Client: My target is a PemK family transcriptional regulator from Paenibacillus polymyxa: MNATLERERVDAKLIKKFDVWMADLGKPEGSVQAGVRPVMVISNNIGNRFSPVVVVVPITAQIQKAKLPTHVLMRKEDCGIDRDSVVQFEQHITILKDKLSVKFFEAPAKYRTVMNDALHMSTADI

My starting nanobody is: QVQLVESGGGLVQVGGSLRLSCVVSGSIFRIYLMGWYRQAPGKRREMVADIRQDGTTNYAGSVKGRFTISRDNAKKTSYLQMNNVKPEDTGVYYCRLLGFSEYWGQGTQVTVSS

The two are predicted to dock like this:
């Protein structure tokens, strides 16, 4: 009996790489992005299943700034959202899983290559 | 395309009551949180109250017990019931909507007179 209930509790919140969630990033000043905002999960799915933490990057609709090779533009038409948005893969934030409140969507498959490239670039020795 | 329209502001006497409304127009992906902020002359904009899609509320300490936030998801509207108002409640009240993107209303003036 308890093993089934424990399995259901462990699986109640499925967090996958490149999923987009609302997150509470805590108080400002020490973080690149602060407060409650959309984020994308960049940690791998083994960690996402078994670790108490995940690694995320912020998403912003302020797309007028100079673009970096670590920025990925998500078109609103592809995601069904109300504004084009930029994922900032250089801004890695480790948070507890319970800071993810609502899942918005899974990133469309067409974005996987460019997102993986941006993530690799964010830590590359160049 | 997404717009927030506040209404219900105006002049109210100390100890009185006022109800603010904020209606969301336009096509929006999801509404996660609706809230109210206020700004008094010469001061920074401060949070007054917010309410999440699941009904969870949060209040500034200065208004707790006097103000009540609620939302009507079908009408895409939030309400701020202001009871027992004080002079320090005077200011411009702004509706805030947080979904995937953030939106702000233009503000509505609330003036508390003695």
């Amino acid at each position: 009996m308890n093993a089934t209930l424990e399995r259901e509790r462990v699986d109640a919140k499925l967090i996958k790489k490149f999923d987009v969630w609302m997150a509470d990033l805590g108080k400002p000043e020490g973080s690149v992005q602060a407060g409650v905002r959309p984020v994308m999960v960049i940690s791998n799915n083994i960690g996402n299943r078994f670790s108490p933490v995940v690694v995320v990057v912020p998403i912003t609709a302020q797309i007028q700034k100079a673009k970096l090779p670590t920025h990925v533009l998500m078109r609103k038409e592809d995601c069904g959202i109300d504004r084009d948005s930029v994922v900032q893969f250089e801004q890695h934030i480790t948070i507890l899983k319970d800071k993810l409140s609502v899942k918005f969507f899974e990133a469309p498959a067409k974005y996987r290559t460019v997102m993986n490239d941006a993530l690799h670039m964010s830590t590359a020795d160049i | 395309q997404v717009q927030l329209v506040e209404s219900g502001g105006g002049l109210v006497q100390v100890g009185g009551s006022l109800r603010l409304s904020c209606v969301v127009s336009g096509s929006i992906f999801r509404i996660y949180l609706m809230g109210w902020y206020r700004q008094a002359p010469g001061k920074r904009r401060e949070m007054v109250a917010d309410i999440r899609q699941d009904g969870t509320t949060n209040y500034a300490g200065s208004v707790k017990g006097r103000f009540t936030i609620s939302r009507d998801n079908a009408k895409k509207t939030s309400y701020l019931q202001m009871n027992n108002v004080k002079p320090e409640d005077t200011g411009v009240y702004y509706c805030r909507l947080l979904g995937f993107s953030e939106y702000w209303g233009q503000g509505t003036q609330v003036t508390v007179s003695s």

What does the site look like?

Consultant: Numbering each chain sequentially, binder F100 in CDR3 occupies a largely hydrophobic pocket of target V20, P38, I59, I81, S85, F104 and F105. Binder F29 and R30 in CDR1 meet target F104, binder Y32 and L98 cover target M22 and V36, and binder Y103 hydrogen-bonds to target D82. All structures and binding changes here are computed, not measured.

Client: Does the binder with F100->S bind better or worse?

Consultant: Far worse, by prediction. No reliable binding position emerges, presumably because serine is too small and polar for that pocket.

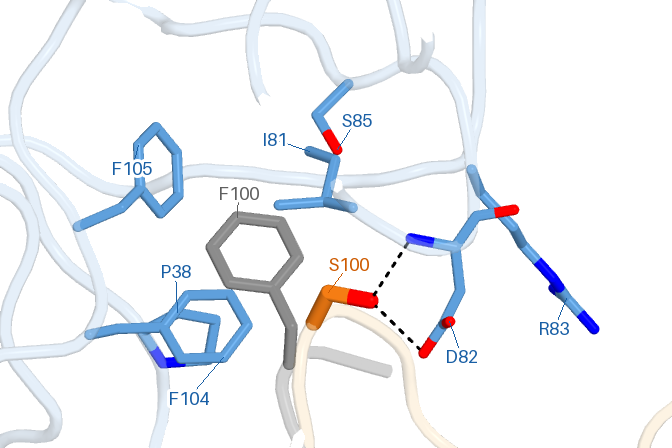
F100->S, with the old side chain gray, the new orange, and target residues including P38, I81 and F104 blue. Throughout, dashed lines are the polar contacts of just the one model drawn; the text goes by what most predictions agree on, which may be fewer bonds.

Client: Is I31->R/R52->K expected to increase affinity?

Consultant: No, a large decrease is expected. Neither original residue, in CDR1 and CDR2 respectively, touches the target consistently, so contacts don't explain why the placement becomes uncertain.

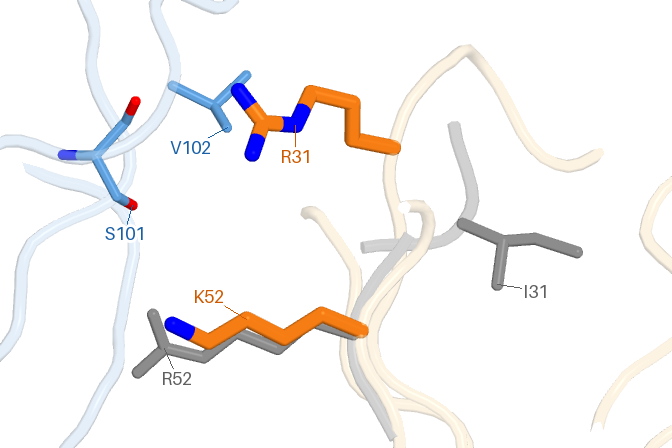
I31->R/R52->K overlaid on the earlier pose, near target S101 and V102.

Client: Does I28->L/F100->Y hurt binding?

Consultant: No, it's predicted to help. Binder Y100 gives up target V20 and I59 but reaches R83 and hydrogen-bonds to S85, while binder L28 makes no lasting contact. Binder R30 and Q53 also pick up target V102. Neither mutation can take sole credit, and both enter the template, our best design so far.

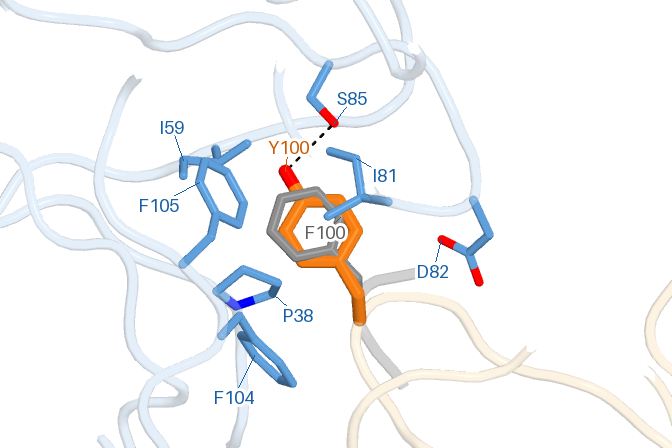
F100->Y among target I59, I81, S85 and F104.

Client: Would F29->Y/R52->G be worth keeping?

Consultant: No, modelled binding declines sharply. In the template, binder F29 rests against target G80 and I81, and binder R52 forms a salt bridge with target D24. Glycine cannot make that bridge, which may be why this candidate doesn't dock convincingly.

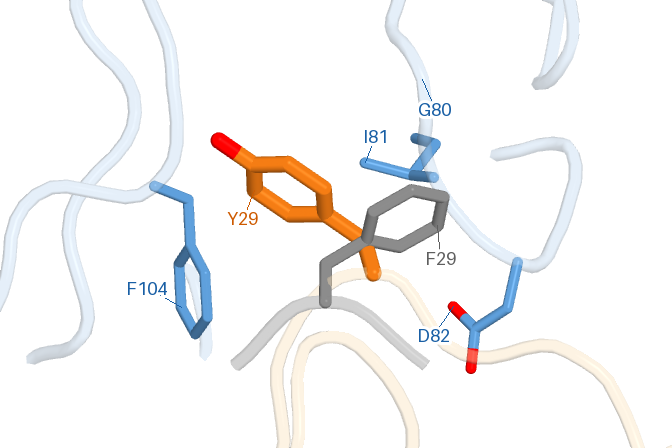
F29->Y beside target G80, I81 and F104.

Client: Is G99->V/Y100->V/Y103->D better or worse than the template?

Consultant: Predicted binding is far worse, with no dependable pose. These CDR3 mutations remove the pocket's ring, add bulk near target M22 and F104, and put an acid beside target D82. Any of those could contribute.

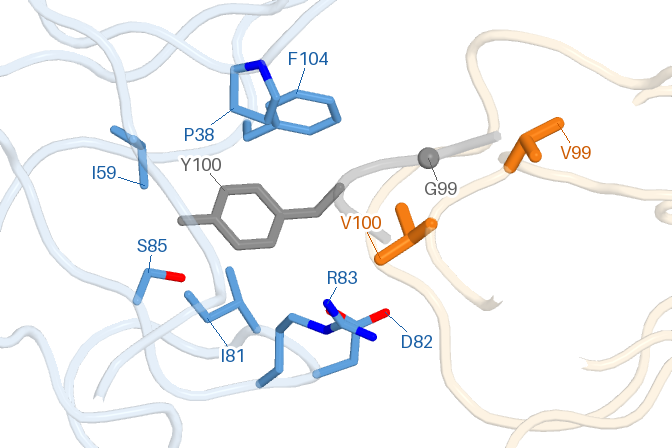
G99->V/Y100->V overlaid on the earlier pose, near target P38, I81 and F104.

Client: Should R52->A/Y100->F raise affinity?

Consultant: No, a large drop is expected. Binder A52 touches target V102 but loses the salt bridge to D24. Binder F100 still fills the pocket, so I suspect the missing arginine, though this pair doesn't isolate it.

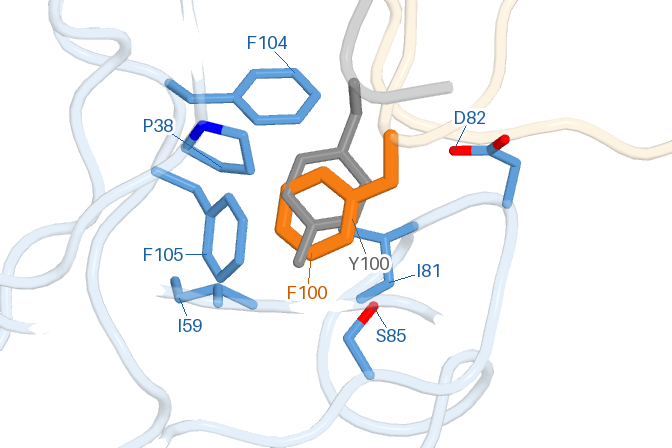
Y100->F among target I59, I81, S85 and F105.

Client: Before I order L98->R, does it hurt binding?

Consultant: Yes, predicted binding suffers badly. Leucine lies against target M22, whereas arginine hydrogen-bonds to the target's V36 backbone. The binder shifts and sheds several CDR1 contacts, suggesting that a long, charged side chain fits this nonpolar patch poorly.

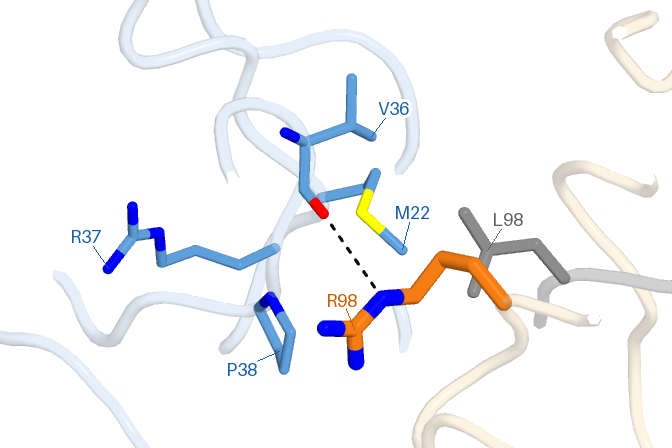
L98->R near target M22, V36 and R37.

Client: If I adopt F29->Y/R30->N/Y100->F, is it worth keeping?

Consultant: Yes, modelled binding improves. Binder Y29 trades target G80 and I81 for F104 and F105, and hydrogen-bonds to the C79 backbone. Binder N30 keeps target V102 and adds a bond to the K103 backbone, while binder F100 regains target V20 and I59. Fuller packing and polar anchors plausibly cooperate, and all three mutations join the template.

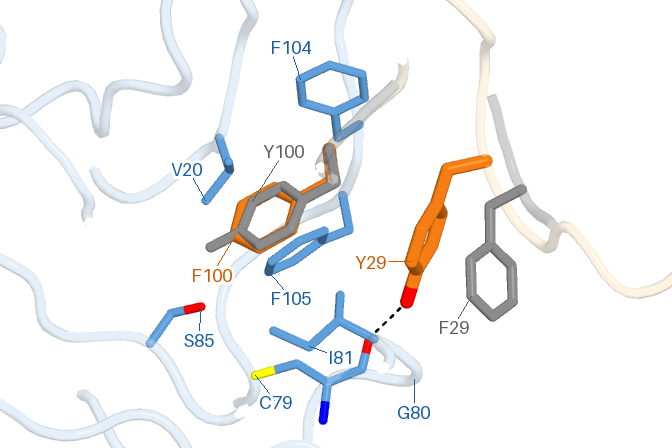
F29->Y/Y100->F with target V20, C79, F104 and F105.

Client: How does F100->L compare with that template?

Consultant: Its predicted binding is far worse. Leucine keeps target P38, I81, F104 and F105 but misses V20, I59 and S85, and binder Y29 loses its backbone bond. Hydrophobicity alone seems insufficient without the ring's size and shape.

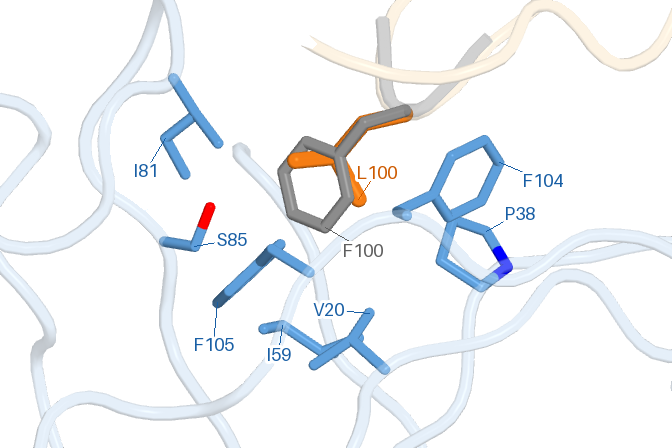
F100->L among target V20, P38, I59 and S85.

Client: Is Y29->W/Y32->N/G99->K expected to increase affinity?

Consultant: No, a decrease is expected. Binder W29 loses tyrosine's contacts, N32 retains only target M22, and binder K99 meets target D82. The pose moves, bringing binder R96 near target R37, where like charges may repel.

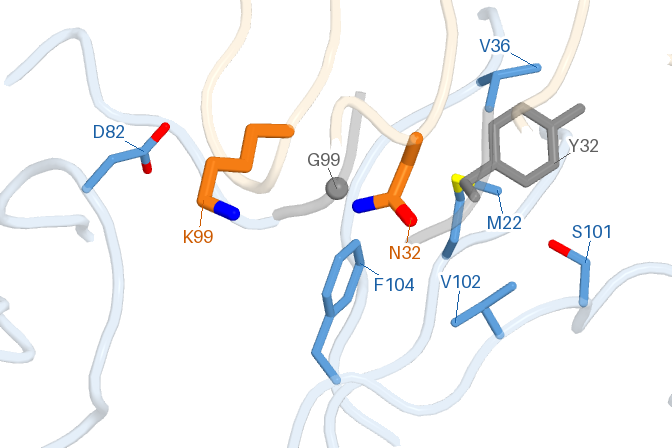
Y32->N/G99->K near target M22, V36 and D82.

Client: Does Y32->R hurt binding?

Consultant: Yes, severely in the prediction, and the candidate has no trustworthy placement. Tyrosine covers target M22, V36 and S101, a mostly nonpolar surface that probably suits a flat ring better than a flexible, charged chain.

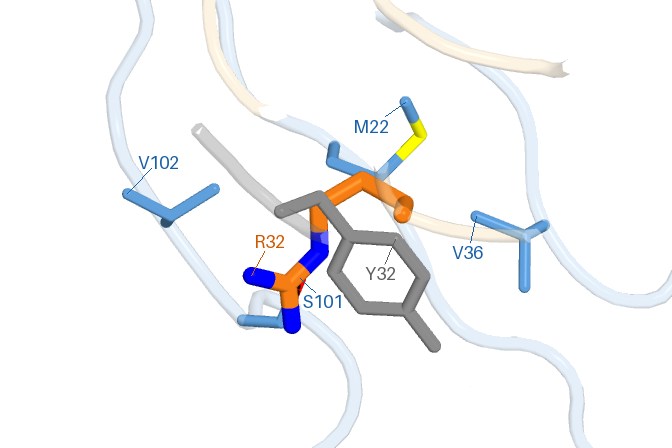
Y32->R beside target M22, V36 and S101.

Client: Would Y103->P be worth adopting?

Consultant: No, computed binding falls steeply, leaving the bound arrangement unclear. Tyrosine both leans on and hydrogen-bonds to target D82. Proline probably forfeits that grip and may distort the end of CDR3.

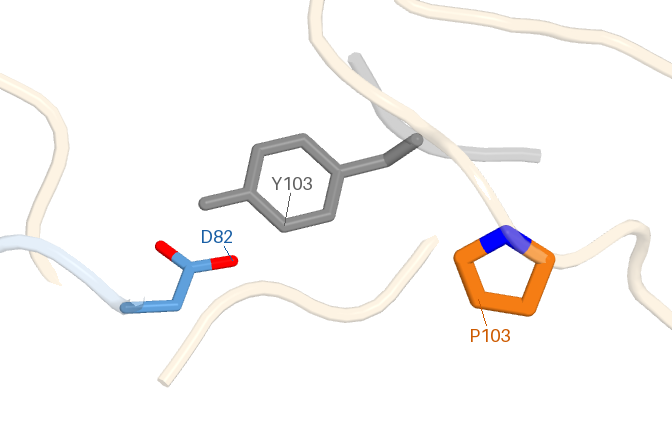
Y103->P overlaid on the earlier pose, beside target D82.

Client: Does N30->T/G99->S/F100->L bind better or worse?

Consultant: Far worse, as modelled. Binder T30 touches target V102 and F104 but lacks the bond to K103, and binder S99 only grazes the target, as glycine does. Leucine again underfills the pocket, which may be explanation enough.

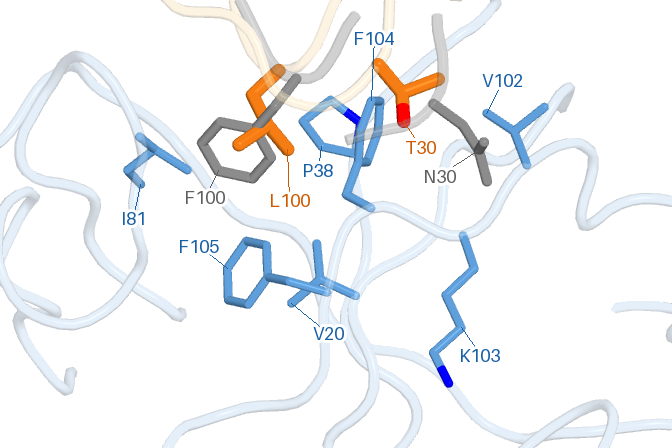
N30->T/F100->L near target V20, V102, K103 and F104.

Client: Should I expect higher affinity from Y29->I/L98->I/S101->F?

Consultant: No, expect lower. Binder I29 keeps target F104 and F105 but loses the bond to C79, and binder I98 only brushes target M22. Binder F101 gains packing against target I81, D82 and R83, apparently too little to compensate.

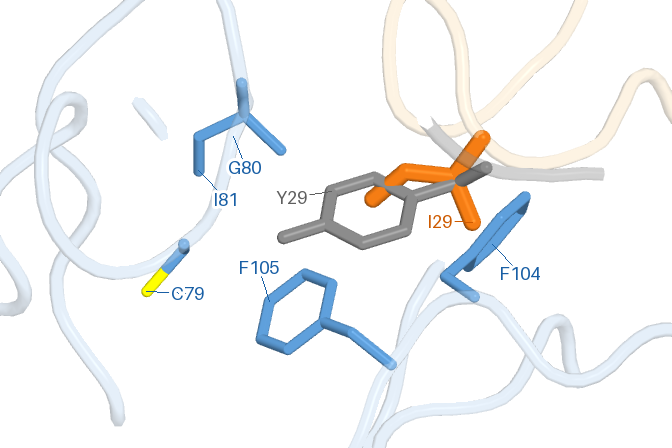
Y29->I beside target C79, F104 and F105.

Client: Before Y32->F goes on the order sheet, does it hurt?

Consultant: No, it's predicted to be essentially neutral. Phenylalanine covers the same target M22, V36 and S101, suggesting the hydroxyl is dispensable. The template keeps Y32.

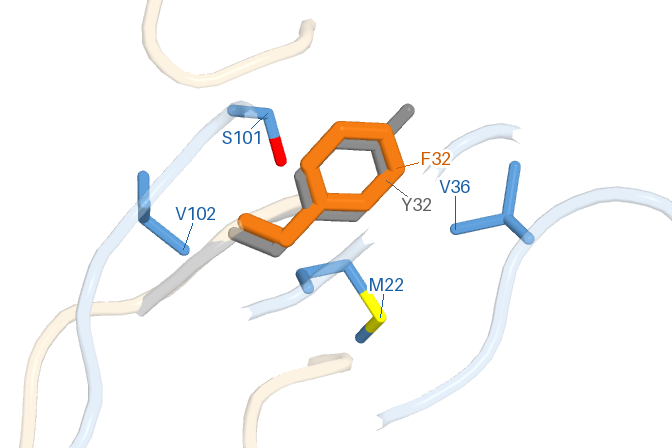
Y32->F beside target M22, V36 and S101.

Client: Would Q53->D be worth keeping?

Consultant: Yes, predicted binding improves, so it joins the template. Both side chains at this CDR2 position sit against target V102, so the contacts don't explain the gain.

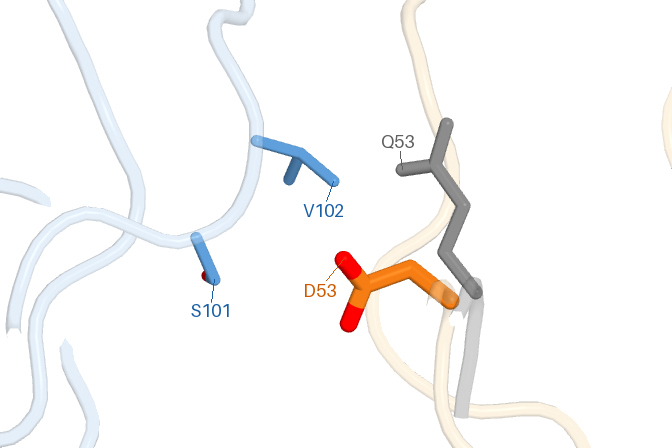
Q53->D near target S101 and V102.

Client: Which design comes out best overall?

Consultant: The one carrying I28->L/F29->Y/R30->N/Q53->D, with a confidently modelled interface and far better predicted binding than the start: QVQLVESGGGLVQVGGSLRLSCVVSGSLYNIYLMGWYRQAPGKRREMVADIRDDGTTNYAGSVKGRFTISRDNAKKTSYLQMNNVKPEDTGVYYCRLLGFSEYWGQGTQVTVSS

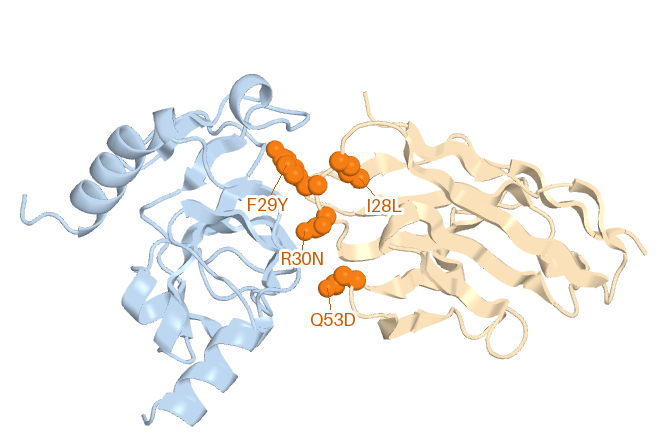
The final complex, with the target pale blue, the binder pale orange, and side chains differing from the start as orange spheres.

Client: So what does this target want from a binder?

Consultant: The predictions favor an aromatic ring at binder 100, in the pocket around target P38, I81, F104 and F105. Tyrosine is compatible, while phenylalanine can also reach target V20 and I59. They favor another ring at binder 32, tyrosine or phenylalanine, with L98 alongside to cover target M22.

Around that core they favor hydrogen bonds: binder Y29 and N30 to the target backbone at C79 and K103, though those mutations improve the design only as part of a group, and binder Y103 to target D82. In CDR2 they favor aspartate at 53 and probably arginine at 52, since every candidate replacing it fares far worse, albeit always alongside another mutation.

They argue against smaller, nonaromatic residues at binder 100, arginine at 32 or 98, and proline at 103.